Fitting a minibinder to a Kitasatospora carrier domain

The binder covers a largely helical face of a carrier domain-containing protein from Kitasatospora, a surface of valines, leucines and isoleucines bordered by serines and acidic side chains. All structures and binding effects described here are predictions, and none has been measured.

Target sequence: MPESALPAAELPTTALPAAELPAVEPVAPEPVDPEPVDPEPVDPGVRERIRRGVEEVLPRVLGVQLADIPANACFFDDYGLTSSGIVDLVLDIEETLAIQVDVEHLVIDDIRTVDSLTDYVVGHHVDED

Starting binder, a three-helix minibinder: PNEIEKLLEKIKKIAKKHGLEGLFKIVIKEILKKLDDGEENEEALEEILEDLEEFADKLEKYIRRREKKKKKNN

Modelled complex:
Amino acid sequence: MPESALPAAELPTTALPAAELPAVEPVAPEPVDPEPVDPEPVDPGVRERIRRGVEEVLPRVLGVQLADIPANACFFDDYGLTSSGIVDLVLDIEETLAIQVDVEHLVIDDIRTVDSLTDYVVGHHVDED
Amino acid sequence: PNEIEKLLEKIKKIAKKHGLEGLFKIVIKEILKKLDDGEENEEALEEILEDLEEFADKLEKYIRRREKKKKKNN
């Protein structure tokens, strides 16, 4: 009898007792419905809302369709974001999301792409409630 | 021209007063890029002046919007 029945994949193979090194890195259930309310962390639902707001604003500011804006495209090099467009971008984001964005520490790297802009707003916003 | 320098100084003071220096630095760098292209003529200077005036107007609008929001929270 071949003993090939043993290689049945044990899905949870986090060999914790093996070396303390294999920390469970793949926390796939991060987007869990029951989010623990904690005054410090950024809610993943908030980040998604902010990203959608940014994506709603960008086509108007850049003059292109959202489908034509890859998440890693540089707004300045690839789409010619203008100096006045920067102000419009910040204003429209604040209006669309009903937030205030702290721009005191804003640098150009924060507004290069959809991902960087979203991350900046997540870390630097105040809801208008 | 002297008008550009005056407007730059005015906008800089407004931005400093309201904690907007980060935004100011980014926008001014983009506006002045026209000079880095080596096209320093009257048309380029006029475009820069127009862009600075537009920026000043939008900056004032941005500040007013924020001041209205603060009053509602008071």

Residues numbered up to 74 below are the binder's, and higher numbers are the target's. Each candidate is built from the running best and compared with it.

The first candidate puts aspartate in place of both Lys58 and Arg66, third-helix residues that form salt bridges with the target's Asp88 and Glu94, respectively. Predicted binding suffers. Both bridges vanish and Asp58 sits near Asp88, so lost attraction and added repulsion are the likely causes.

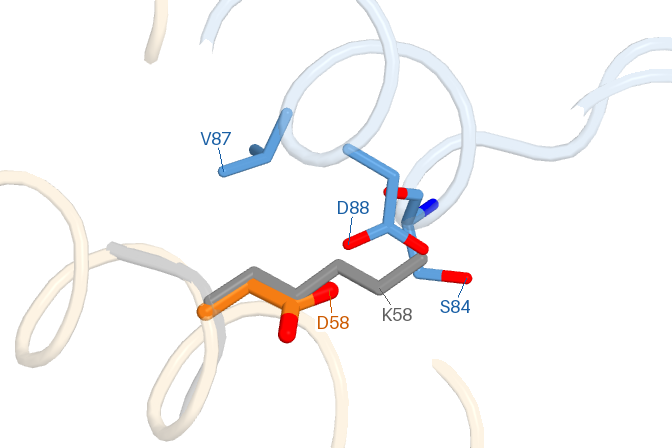
Aspartate in place of Lys58 near Ser84, Val87 and Asp88, with the old binder overlaid on the new pose (old side chain gray, new orange, target blue). Only one of the repeated predictions is pictured each time, with dashes for its possible hydrogen bonds; the text counts only contacts that most of the models share.

Next come glutamate in place of Asp51, which grazes Ser83, and asparagine in place of Lys69, which pairs with Glu128. Together they appear binding-neutral in the model, and neither is kept. Glu51 stays peripheral, while Asn69 hydrogen-bonds to Glu128, perhaps compensating for the salt bridge.

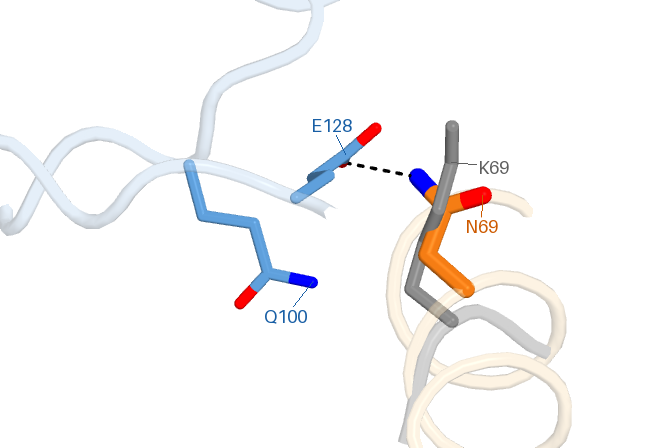
Asparagine in place of Lys69, with Gln100 and Glu128.

Lysine in place of Gly19, a loop residue brushing Val103 and Glu104, accompanies tyrosine in place of Arg65, which lies against Leu91 and bridges to Glu95. If you make these replacements, predicted binding goes up, giving a new running best. Tyr65 touches both of arginine's partners, Lys19 skims Glu104, and Lys69 gains a hydrogen bond to Ile99's backbone. A ring may suit Leu91, though neither replacement is isolated.

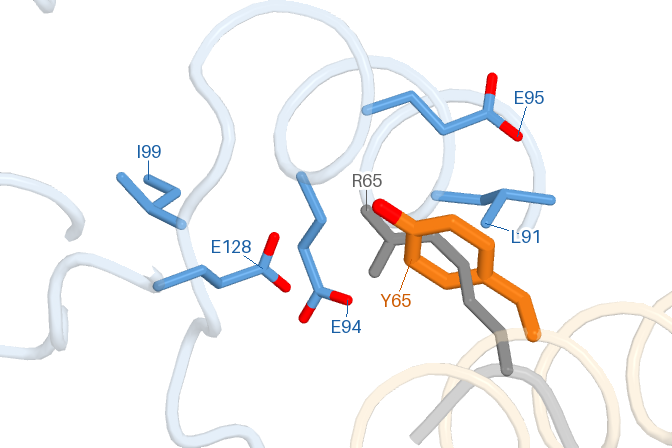
Tyrosine in place of Arg65, with Leu91, Glu94, Glu95, Ile99 and Glu128.

Another candidate has aspartate in place of Glu30, glutamine in place of Glu54 and tyrosine in place of Leu59. The originals touch Ser83 and Ile108, hydrogen-bond to Ser84, and graze Val87, respectively. In simulations, it binds far less favorably than the running best. No reliable arrangement emerges, so contacts cannot identify the cause.

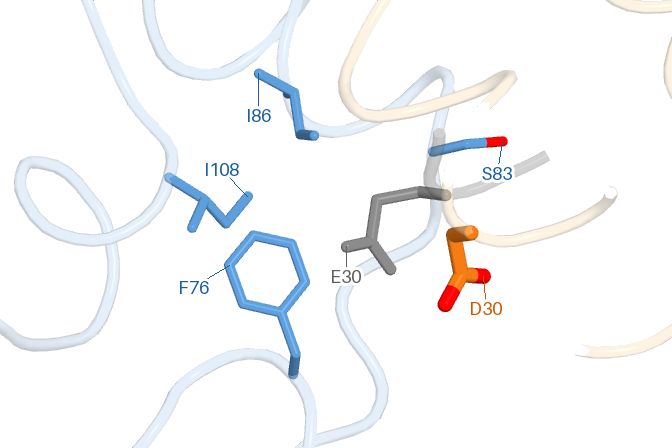
Aspartate in place of Glu30, overlaid on the earlier pose, with Phe76, Ser83, Ile86 and Ile108.

Now take glutamine in place of Leu23, which rests on Val87, with alanine in place of Glu30 and arginine in place of Glu54, the neighbors of Ser83 and Ser84. Here's what they do: they sharply lower predicted affinity. The complex is again uncertain. Glutamine may be too polar beside valine, but the other replacements could matter equally.

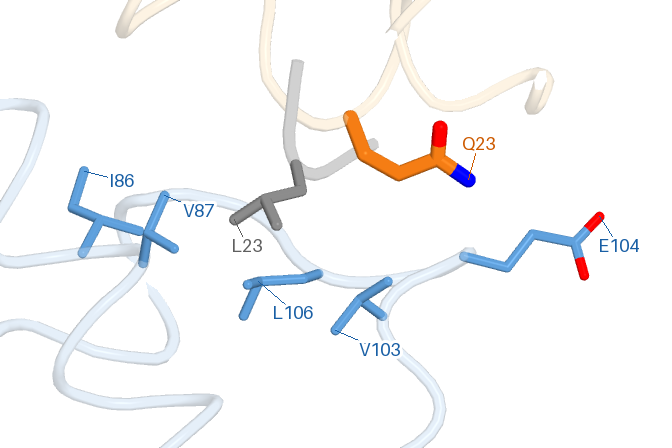
Glutamine in place of Leu23, with Ile86, Val87, Val103, Glu104 and Leu106.

Methionine in place of Ile26, which lies against Leu106, Val107 and Ile108, joins threonine in place of Lys58, Asp88's partner, and methionine in place of Lys61, which touches Leu91. Computed binding suffers greatly. Met26 additionally reaches Ile86 and Ile111, but Thr58 retains only Val87 and Met61 leaves Leu91. Those losses, particularly the salt bridge, probably outweigh the gain.

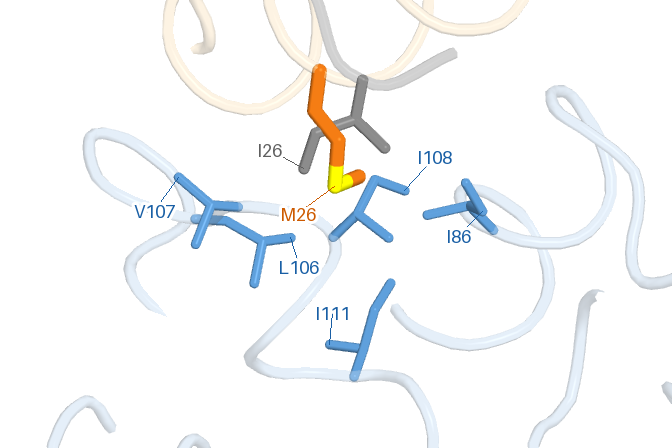
Methionine in place of Ile26, with Ile86, Leu106, Val107, Ile108 and Ile111.

Consider isoleucine in place of Leu23, tyrosine in place of Ile31 and tryptophan in place of Tyr65, whose respective partners are Val87, Ser83, and Leu91 with Glu95. The combination appears to disfavor binding in the model. Ile23 adds Val103, Trp65 keeps tyrosine's partners, Tyr31 disengages, and Glu54 loses its hydrogen bond to Ser84. These mixed shifts offer no clear explanation.

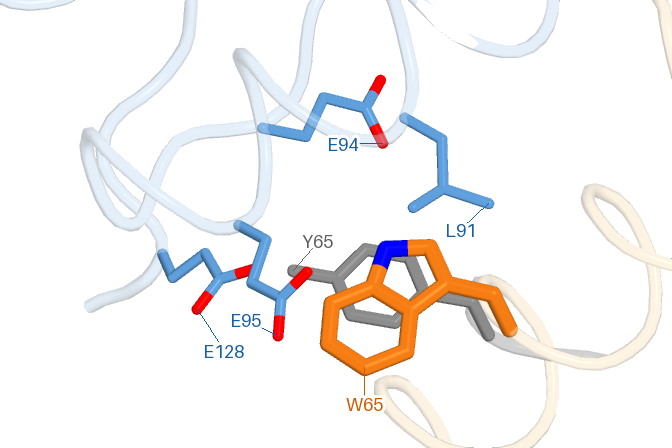
Tryptophan in place of Tyr65, with Leu91, Glu94, Glu95 and Glu128.

Early in the second helix, Gly22 skims Val103, Glu104 and Leu106, and Leu23 meets Val87. If you put serine in place of Gly22 and glutamate in place of Leu23, predicted binding goes down steeply, with no trustworthy placement of the binder. Serine may crowd the target's loop, and burying glutamate against valine would be costly.

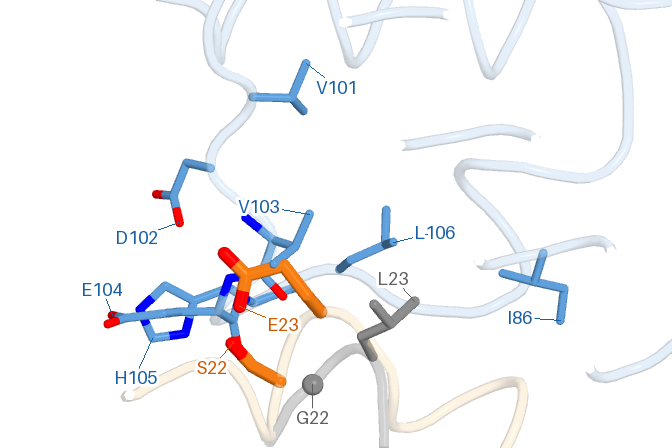
Serine in place of Gly22 and glutamate in place of Leu23, overlaid on the earlier pose, near Ile86, Val103, Glu104 and Leu106.

The next candidate has histidine in place of Lys19, near Glu104, aspartate in place of Phe55, on Val87, and histidine in place of Arg66, which bridges to Glu94 and hydrogen-bonds to Val101's backbone. In simulations, it binds much less favorably. His19 touches Glu104, Asp55 hydrogen-bonds to Ser83 and Ser84, and His66 to Glu94 and Gln100. These bonds apparently cannot repay the lost aromatic cover and salt bridge.

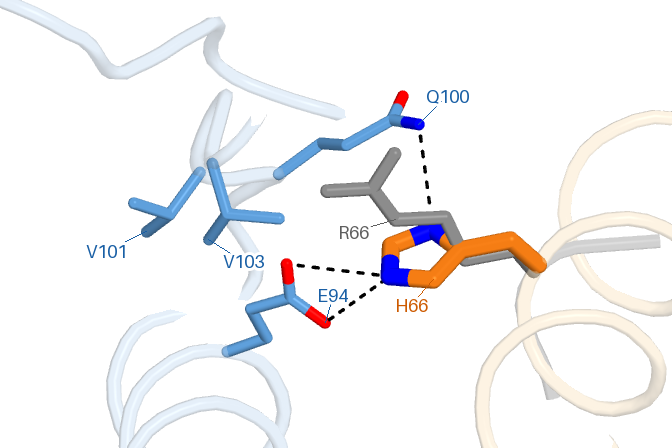
Histidine in place of Arg66, with Glu94, Gln100, Val101 and Val103.

Leucine goes in place of both Ile26, on Leu106 through Ile108, and Val27, on Ser83 and Ile86, with lysine in place of Glu47, which has no lasting contact. This raises predicted affinity, and all are carried forward. Leu26 adds Ile86, Leu27 keeps Ser83, and Lys47 stays clear. Glu30 gains hydrogen bonds to Ser83, and Gly22 to Glu104's backbone, although Ile31 and Glu54 lose interactions. The second helix may be better seated.

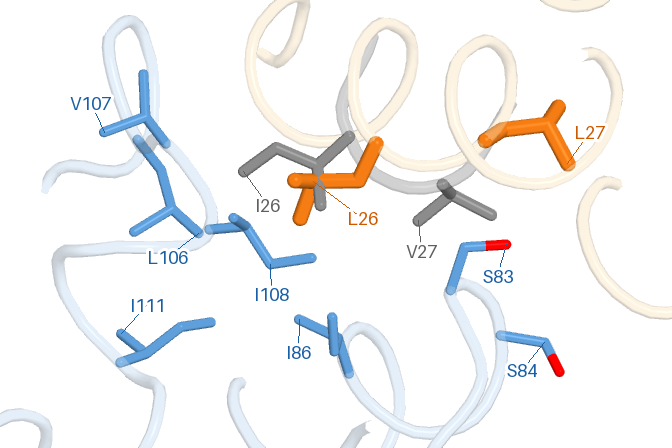
Leucine in place of Ile26 and Val27, with Ser83, Ile86, Leu106, Val107 and Ile108.

Serine in place of Leu26, which covers Ile86 and Leu106 through Ile108, comes with histidine in place of Tyr65, on Leu91 and Glu95. Predicted binding suffers. His65 adds a hydrogen bond to Glu95 and Ser26 a backbone one to Ser83, but Ser26 keeps only Ile108 of its nonpolar partners. Uncovering that patch is the likelier cost.

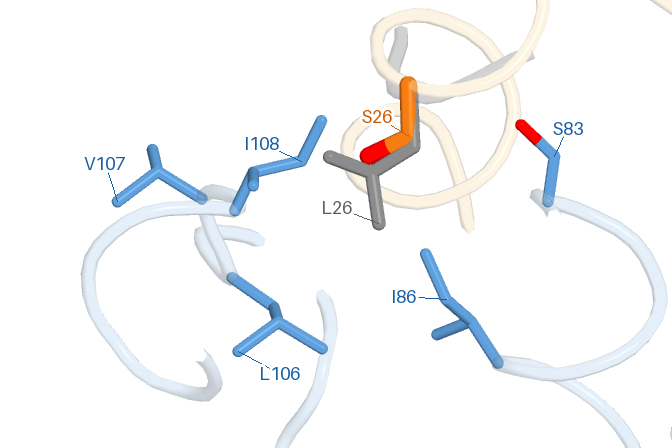
Serine in place of Leu26, with Ser83, Ile86, Leu106, Val107 and Ile108.

Tyrosine in place of Lys10, away from the interface, is paired with methionine in place of Glu21, which grazes Glu104. The pair appears to favor binding in the model and joins the running best. Tyr10 makes no lasting contact, while Met21 lies against Glu104, and the backbones of Leu20 and Met21 hydrogen-bond to it. Removing a negative charge plausibly lets the helix approach.

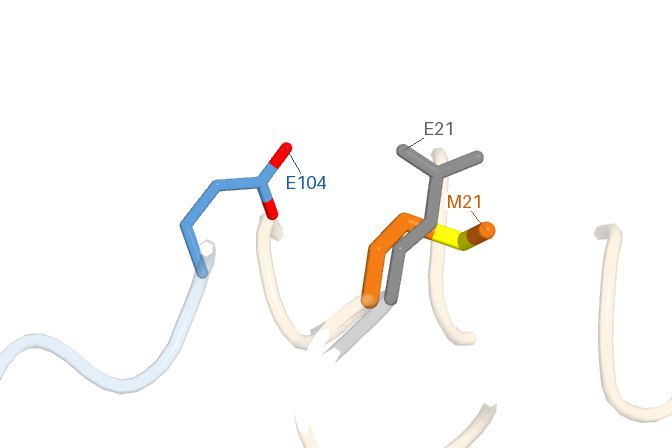
Methionine in place of Glu21, with Glu104.

Ile14, His18 and Lys25 have no stable contact with the target. If you put leucine, tyrosine and arginine in their respective places, predicted binding stays put, as does the running best. Only Arg25 engages, hydrogen-bonding to Glu104's backbone, and this probably exposed bond seems to add little.

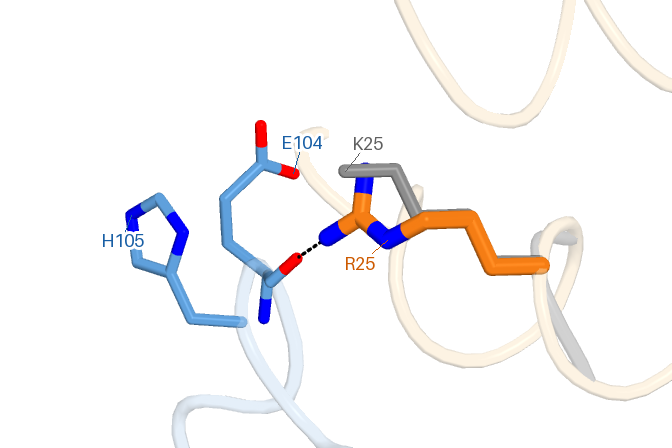
Arginine in place of Lys25, with Glu104 and His105.

On the first helix, glutamine goes in place of Lys6 and lysine in place of Glu9, neither of which touches the target consistently. In simulations, this candidate binds about as favorably as the running best and is set aside. The new side chains also miss the target, which likely explains the result.

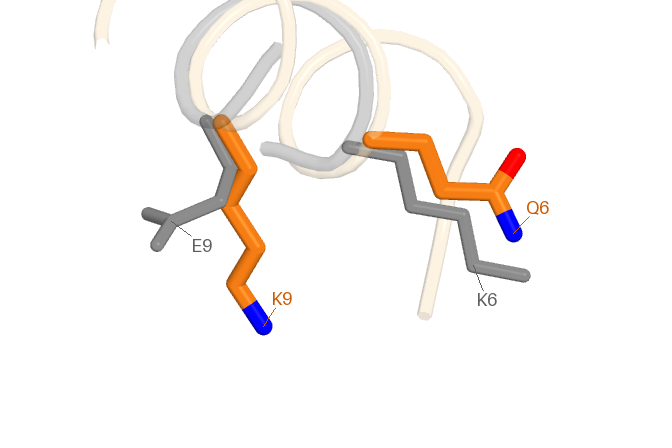
Glutamine in place of Lys6 and lysine in place of Glu9, with no target residue close enough to draw.

Tyrosine in place of Gly22, whose backbone now hydrogen-bonds to those of Val103 and Glu104, accompanies threonine in place of Leu27, on Ser83. These greatly lower predicted affinity. Tyr22 meets Val107 and Thr27 hydrogen-bonds to Ser83, but the backbone bonds from positions 20 through 22 disappear. As with serine, there may be no room for a side chain at 22.

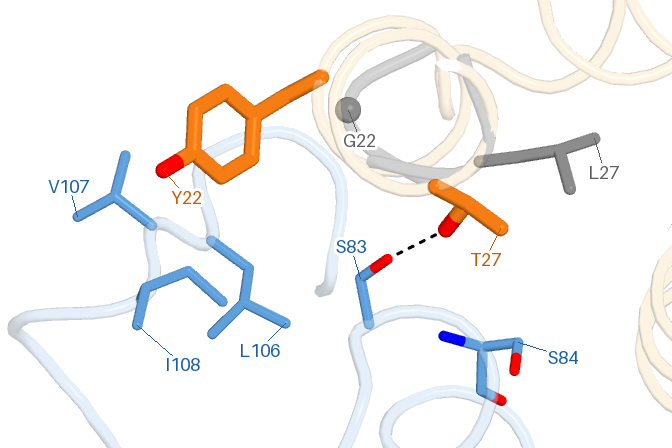
Tyrosine in place of Gly22 and threonine in place of Leu27, with the old binder overlaid on the new pose, near Ser83, Ser84 and Val107.

Another candidate puts phenylalanine in place of Lys58, Asp88's partner, lysine in place of Leu59, which brushes Val87, and arginine in place of Lys69, which bridges to Glu94 and Glu128. Computed binding suffers badly, and no dependable complex forms. Losing Lys58's charge would fit the earlier results, though lysine at 59 might also disturb the binder's core.

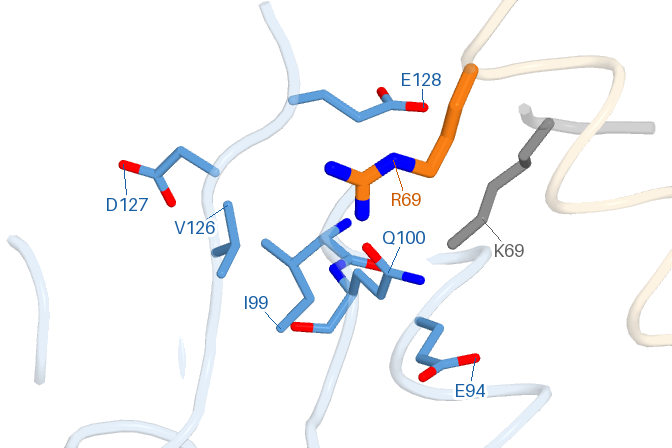
Arginine in place of Lys69, with Glu94, Ile99, Gln100 and Glu128.

Tryptophan in place of Leu20 and glutamine in place of Met21 alter residues whose backbones bond to Glu104, while isoleucine in place of Leu23 alters one touching Val87 and Val103. In the model, the set appears to disfavor binding. Trp20 reaches Val87, Val90 and Val103, Ile23 shifts to Ser83, Ile86 and Leu106, and Gln21 lets go. Lys19 gains a salt bridge to Glu104, but losing the backbone bonds from positions 20 through 22 probably costs more.

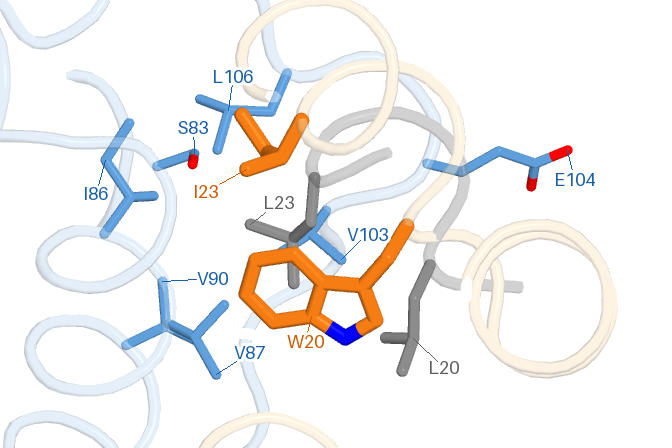
Tryptophan in place of Leu20 and isoleucine in place of Leu23, with Ile86, Val87, Val90, Val103 and Leu106.

The best design overall carries Tyr10, Lys19, Met21, Leu26, Leu27, Lys47 and Tyr65. It has a confidently modelled interface and is predicted to bind far better than the start.

Final binder: PNEIEKLLEYIKKIAKKHKLMGLFKLLIKEILKKLDDGEENEEALEKILEDLEEFADKLEKYIRYREKKKKKNN

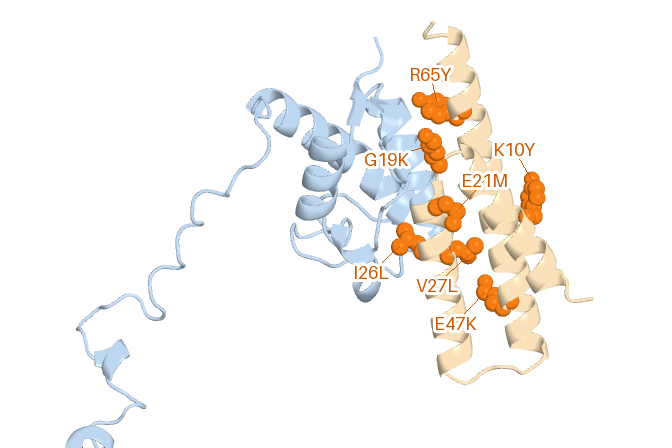
The final complex, target pale blue and binder pale orange, with side chains that differ from the start as orange spheres.

Because replacements came in groups, single-position lessons remain inferences. The predictions favor a second helix whose backbone meets the target's Val103 and Glu104, with glycine at 22 and an uncharged residue such as methionine at 21. They favor leucines at 23, 26 and 27 and aromatic rings at 55, 62 and 65, covering the surface around Ile86, Val87, Leu91 and Leu106. Around these, Glu30 hydrogen-bonds to Ser83, and the positive Lys58, Arg66 and Lys69 meet Asp88, Glu94 and Glu128, although asparagine seems tolerable at 69. They disfavor negative charges facing those acids, side chains at 22, and polar residues at 23, 26 or 55, even when these bring new hydrogen bonds.